# Nanobody design against an Elapidae DUF4939 protein

The target is a DUF4939 domain-containing protein from Elapidae.

Target sequence: IKGMGKKGGSSRPGAPVGAIARRRRTPKVPPLEVKYGGDPKELGFFLAQVWNHMEEYGEDFSSEAAKVRCVTRALEGTAAKWMVTLHNDNDPLLMNYDLFMTRLQGWIE

Starting nanobody, numbered sequentially along the chain: QLQLVESGGGLVQAGGSMRLSCAASRNIDLDVMGWHRQAPGKQRELVAKIFEGFSRYADSVKGRFTISRDNTKNTVYLQMNSLKVEDTAVYYCAAKRLFGKEIYWGQGTQVTVSS

Here is the predicted structure of the unmutated complex.
Amino acid sequence: IKGMGKKGGSSRPGAPVGAIARRRRTPKVPPLEVKYGGDPKELGFFLAQVWNHMEEYGEDFSSEAAKVRCVTRALEGTAAKWMVTLHNDNDPLLMNYDLFMTRLQGWIE
Amino acid sequence: QLQLVESGGGLVQAGGSMRLSCAASRNIDLDVMGWHRQAPGKQRELVAKIFEGFSRYADSVKGRFTISRDNTKNTVYLQMNSLKVEDTAVYYCAAKRLFGKEIYWGQGTQVTVSS
């Protein structure tokens, strides 16, 4: 469908309506469509989905931490428990996408 | 250390096809593999890259070139169809660990497309 407003995200910045705290003009990045629960046999497929997502949208994230949050939102089960420990410890992995993904990848190694 | 050896280059007429191969000296399952090219007087540019079942292409080659890999042979291929004179370049195989910083390069193979 040609001509639909670019996902309606910005029909007009001039929408004045108490929008004083208008968020920055960052492109919307869709969430990952896949979840990962911690099964080592599924990790390779999950990593491929993440890689492809970042190839498409990586430049649209506001920070390394935002990339990490995109991935952690897709974690379930045992993987989510691991993510909770990172948050509880205020772990610097949460601020470094490459290092975070290296650690996650190590689950099958 | 990783060694990459390209093969398959040569002379081909416009409209023709050619397949490049790149053999890696170790397992490349966790590497993003790619092909770059450098025409005379120009900067090296990405042509295609692949990780697992996902591939990406430069706009100038979409629909004409296909990158693929054979994990049992640690080999990556570039199938080039509908070749144009503008595709003339030295083609380089490249490998980068998925989350590493170092890029490994092959020696390059010449592709010449004549009209």

All structures and effects on binding here are judgments from a structure prediction model, not measurements.

Round 1. Glu52Ser + Phe54Trp + Phe99Leu is predicted to be harmful, so the starting design remains the baseline. There, binder Glu52 touches target Ala48, Phe54 covers target Ala48, Gln49, Trp51 and Asn52, and Phe99 meets target Tyr97 and Met101. The variant cannot be placed reliably, and no single mutation can be blamed.

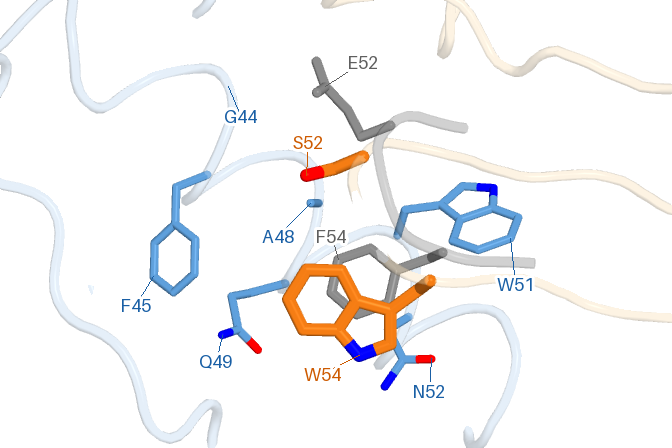
Phe54Trp and Glu52Ser (old side chains gray, new orange) with target Gly44, Phe45, Ala48, Gln49, Trp51 and Asn52 (blue). The close-ups each come from a single predicted structure, whose polar contacts are dashed; the text follows the consensus of the predictions, so the two can differ.

Round 2. Asp31Tyr + Phe54Asn is expected to give a weaker binder and is dropped. Binder Asp31 has no consistent partner, whereas Phe54 lies along a target helix. The new pose is uncertain, but losing that ring is a plausible cost.

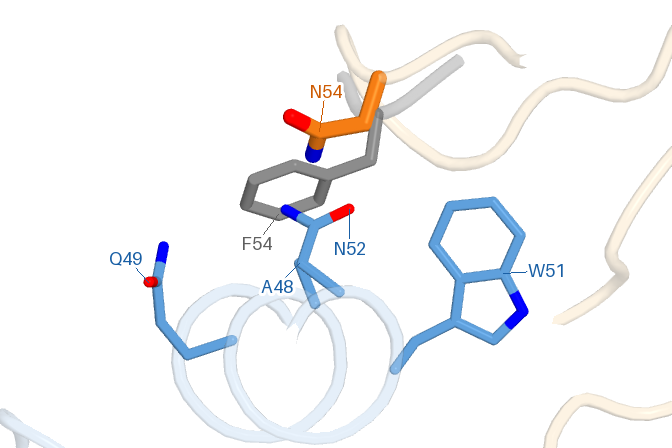
Phe54Asn with target Ala48, Gln49, Trp51 and Asn52.

Round 3. Glu52Gln + Gly53Glu is predicted to be helpful and becomes the baseline. In CDR2, Gln52 still rests on target Ala48, while Glu53 grazes target Phe45, Ala48 and Gln49, where glycine made no lasting contact. The binder shifts, bringing its Phe51 against target Leu47. That reseating may explain the gain, though the mutations are not separated.

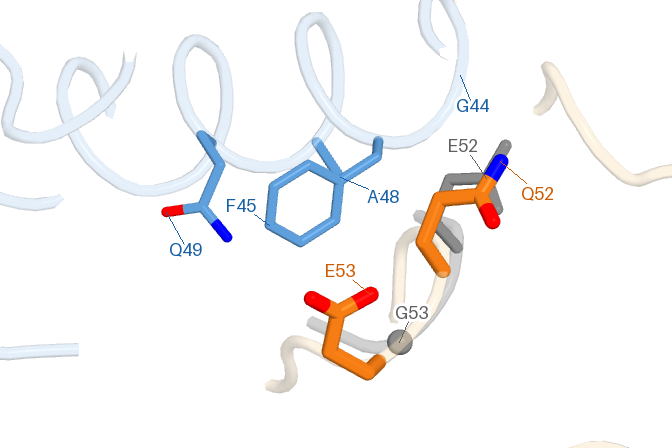
Glu52Gln and Gly53Glu with target Gly44, Phe45, Ala48 and Gln49.

Round 4. Phe54Tyr is predicted to be harmless but no improvement, so it is not kept. Tyrosine covers the same target residues as phenylalanine and adds a hydrogen bond to target Gln49. The shared aromatic ring appears to be what matters.

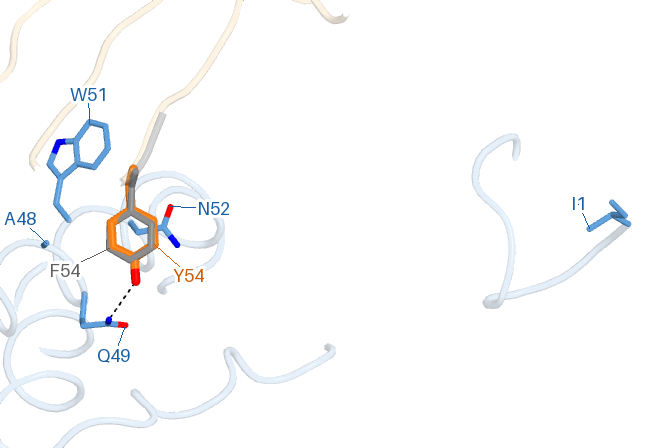
Phe54Tyr with target Ala48, Gln49, Trp51 and Asn52.

Round 5. With Lys49Tyr + Phe54Arg + Phe99Val, the design is far less likely to bind, by the model, and the baseline stands. Binder Lys49 normally lies against target Trp51 and forms a salt bridge with target Glu55. Removing that charge and two interface rings together may be why no dependable pose emerges.

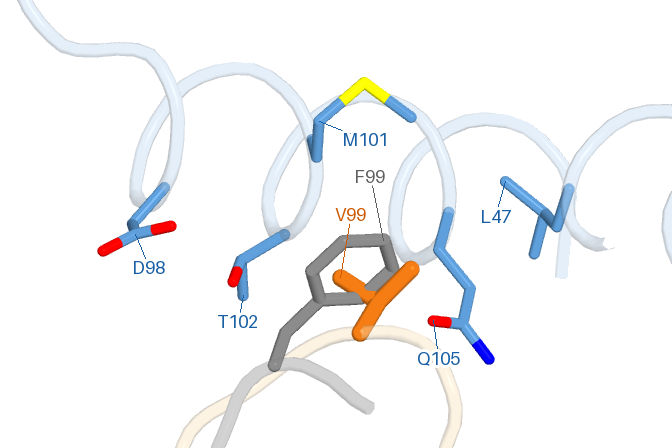
Phe99Val with target Leu47, Asp98, Met101, Thr102 and Gln105.

Round 6. Val32Ala + Phe99Leu is expected to weaken binding and is set aside. In the baseline, Val32 touches target Trp51, and Phe99 sits against target Met101 and Thr102. Both replacements are hydrophobic but smaller, so they may fill these spaces poorly, although the variant's placement is too uncertain to show it.

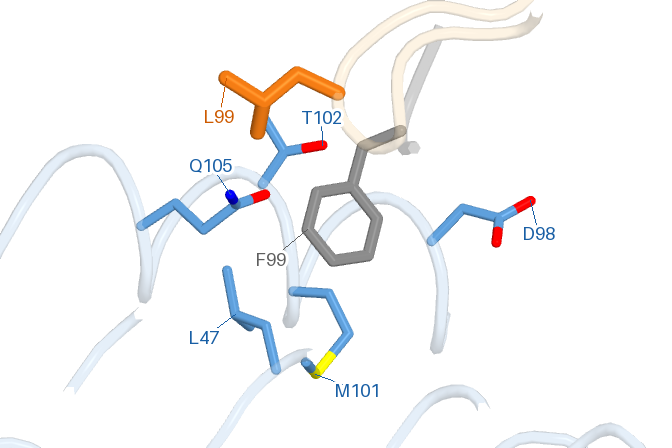
Phe99Leu with target Leu47, Asp98, Met101, Thr102 and Gln105.

Round 7. Leu30Ile + Phe99Tyr leaves predicted binding about level and is not adopted. Ile30 loses leucine's glancing contacts with target Leu47, Gln105 and Glu109. Tyr99 keeps target Met101 and trades target Thr102 for Tyr97, while binder Gln52 gains a hydrogen bond to the backbone of target Gly44. Another aromatic ring seems acceptable at binder position 99.

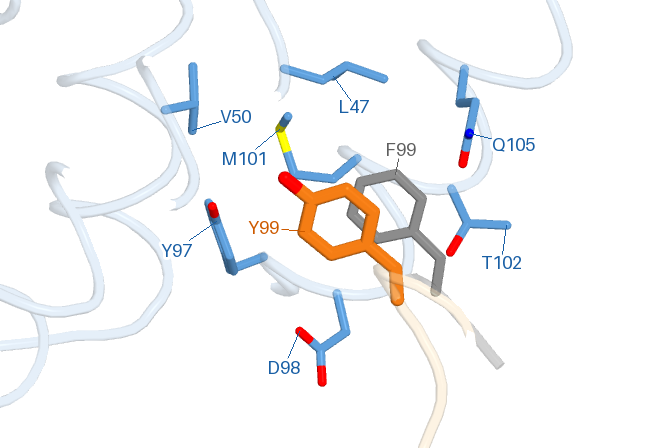
Phe99Tyr with target Leu47, Tyr97, Met101, Thr102 and Gln105.

Round 8. Val32Ser is predicted to be harmful, so valine stays. It contacts target Trp51, whereas the serine variant has no trustworthy pose. A small polar side chain is probably a poor partner for that broad, largely nonpolar ring.

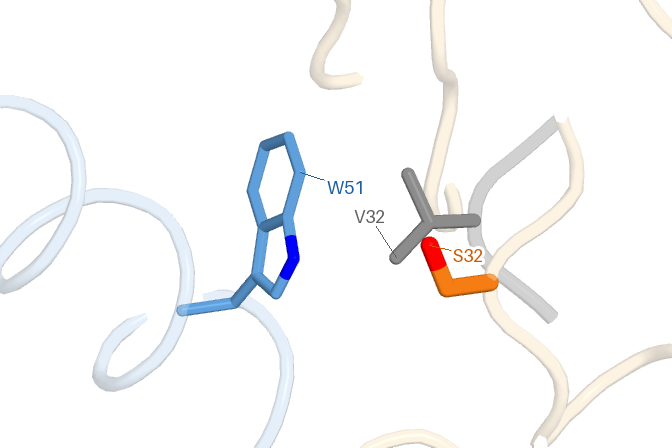
Val32Ser with target Trp51.

Round 9. Lys101Thr is predicted to be neutral, and the baseline keeps lysine. Neither side chain touches the target consistently from this CDR3 position, which fits the lack of effect.

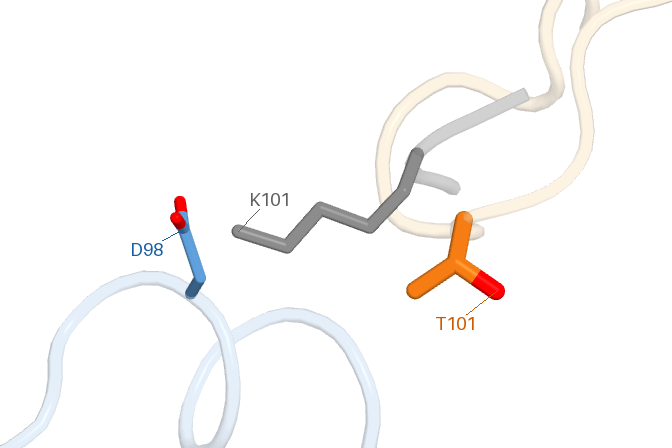
Lys101Thr with target Asp98.

Round 10. Phe54Asn + Lys101Glu makes binding less likely, by the model, and is discarded. Asn54 still reaches target Trp51 and Asn52 but gives up target Ala48 and Gln49. Binder position 101 remains without a steady partner. The smaller footprint may account for the loss, but the charge reversal could also contribute.

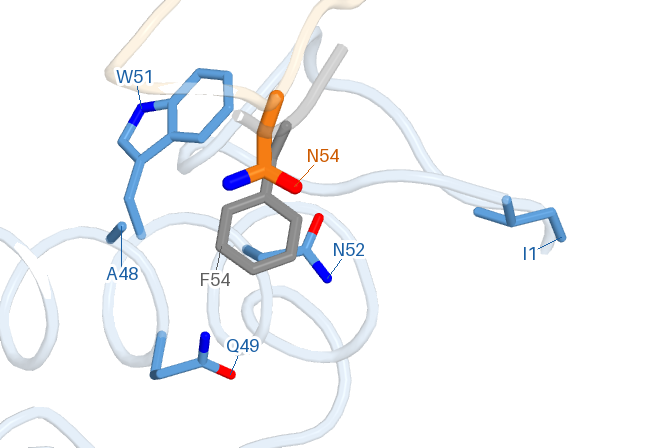
Phe54Asn with target Ala48, Gln49, Trp51 and Asn52.

Round 11. Glu53Leu + Phe99Arg is expected to give a much weaker binder, leaving the baseline unchanged. Binder Glu53 only skims the target, while Phe99 presses against target Met101 and Thr102. A charge on that largely nonpolar patch is a likely problem, though the variant has no reliable pose and neither mutation is isolated.

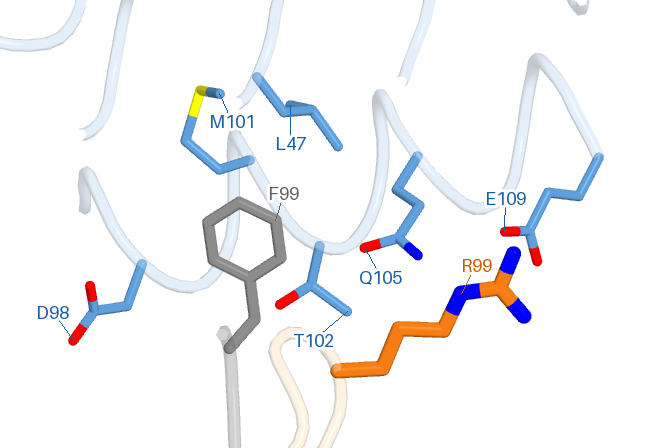
Phe99Arg, overlaid on the earlier design's pose, with target Leu47, Met101, Thr102 and Gln105.

Round 12. Leu30Tyr is expected to give a stronger binder and is carried forward. Leucine only brushes target Leu47, Gln105 and Glu109, whereas tyrosine settles against target Gly44 and Leu47. Glycine leaves a helix surface exposed, and closer packing there may supply the benefit.

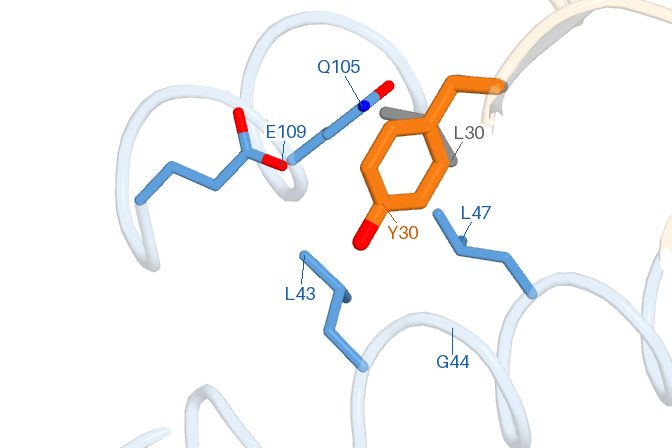
Leu30Tyr, with the old binder overlaid on the new pose, beside target Leu43, Gly44, Leu47, Gln105 and Glu109.

Round 13. Arg56Ser + Ala94Arg + Ile103Tyr is predicted to be very harmful and is dropped. Binder Arg56 hydrogen-bonds to target Asn52, leans on target Glu55 and forms a salt bridge with target Glu56. Serine keeps none of this, and the pose moves. Binder positions 94 and 103 have no stable target contact before or after, but their bulkier replacements could do indirect damage.

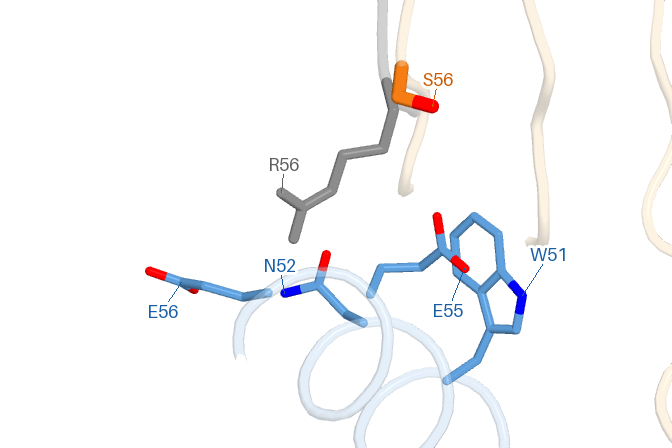
Arg56Ser with target Trp51, Asn52, Glu55 and Glu56.

Round 14. Tyr30Leu + Val32Ile + Leu98Gly is far more likely to bind, by the model, and becomes the baseline. The restored Leu30 now meets target Leu43 and Gly44, and Ile32 retains valine's contact with target Trp51. Gly98 gives up leucine's hold on target Leu47 and Trp51 and just grazes target Gln105. Meanwhile, binder Phe99 reaches target Trp51, and binder Arg97 gains a backbone hydrogen bond to target Gln105 and a salt bridge with target Glu109. Binder Arg56 loses its bond to the backbone of target Asn52. Small, flexible glycine may let CDR3 settle more closely, but the credit belongs to the combination.

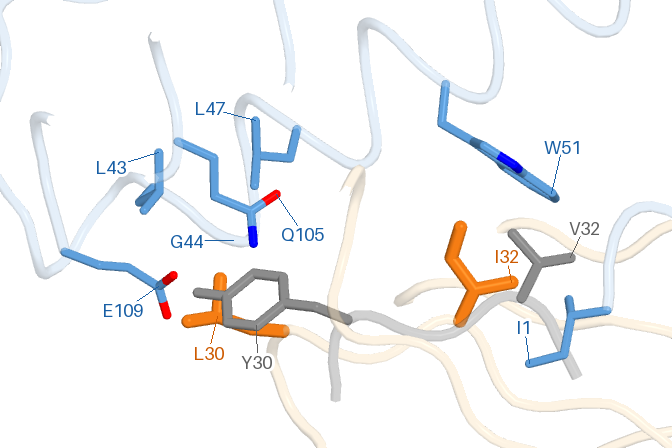
Tyr30Leu and Val32Ile with target Leu43, Gly44, Leu47, Trp51, Gln105 and Glu109.

Round 15. Lys101Glu is predicted to be strongly harmful, so lysine stays. Neither residue contacts the target steadily, yet the pose shifts: binder Leu30 leaves target Gly44, and binder Arg97 loses its hydrogen bond to target Gln105. Direct contacts do not explain the shift. Since threonine is tolerated on an earlier baseline, the added negative charge is a likelier cause than the missing lysine.

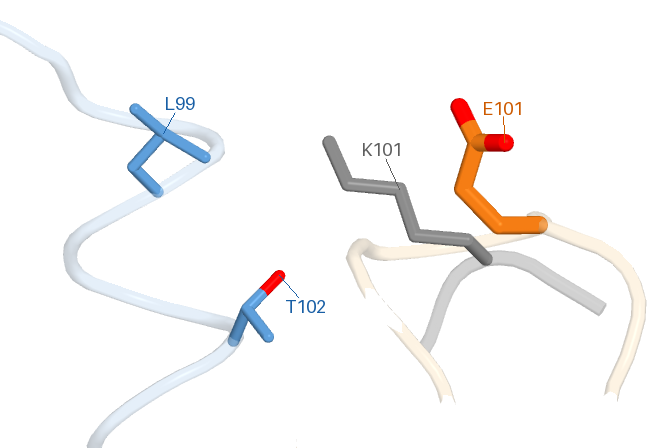
Lys101Glu with target Leu99 and Thr102.

Round 16. Arg56His is expected to bind about as well as the baseline and is not kept. Histidine preserves the hydrogen bond to target Asn52 and the contact with target Glu55, and also touches target Trp51. The salt bridge to target Glu56 disappears, suggesting that it is dispensable or that the new packing compensates.

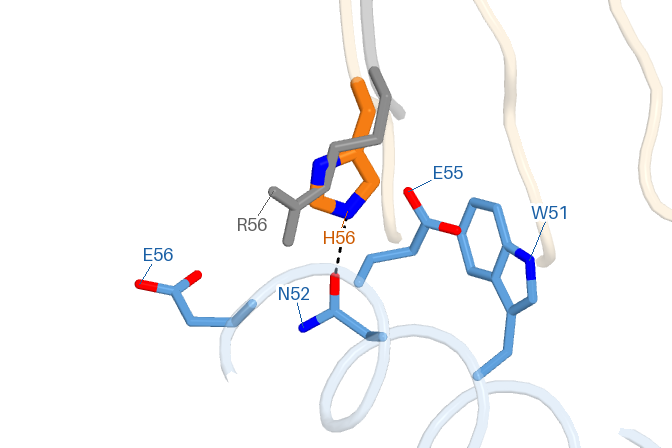
Arg56His with target Trp51, Asn52, Glu55 and Glu56.

The best design overall comes from round 14 and differs from the start by Val32Ile + Glu52Gln + Gly53Glu + Leu98Gly. It is expected to be a much stronger binder than the start, and its interface is modelled with confidence.

Final sequence: QLQLVESGGGLVQAGGSMRLSCAASRNIDLDIMGWHRQAPGKQRELVAKIFQEFSRYADSVKGRFTISRDNTKNTVYLQMNSLKVEDTAVYYCAAKRGFGKEIYWGQGTQVTVSS

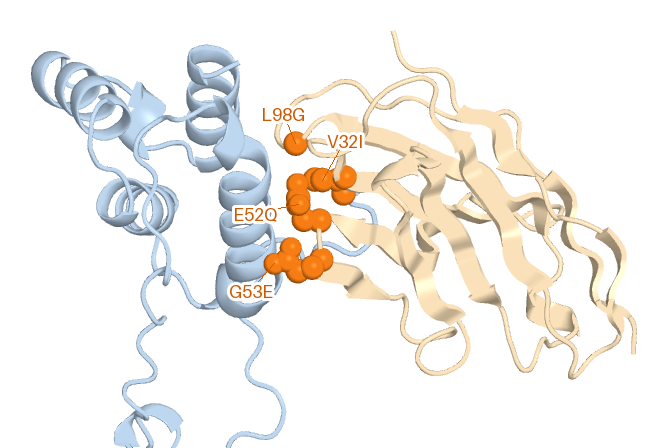
The final complex, with the target pale blue, the binder pale orange and side chains that differ from the start as orange spheres.

The predictions favor a binder that surrounds target Trp51 and nearby Leu47 and Ala48 with nonpolar surface. Binder Phe51 contributes to this, and position 32 suits valine or isoleucine over serine. Positions 54 and 99 favor phenylalanine or tyrosine, with position 99 also reaching target Tyr97 and Met101. Every design with another residue at either position fares worse, although each carries additional mutations.

Around this core, the favored design pairs binder Lys49 with target Glu55 and binder Arg97 with target Glu109, while arginine or histidine at position 56 can hydrogen-bond to target Asn52. Position 30 does well against target Gly44, as tyrosine or leucine depending on the background. Binder Gln52 with Glu53, and Gly98 with Leu30 and Ile32, are supported only as combinations. The predictions argue against shrinking the core side chains or making them strongly polar, against combining Ser56, Arg94 and Tyr103, and against glutamate at binder position 101, even though it has no steady contact with the target.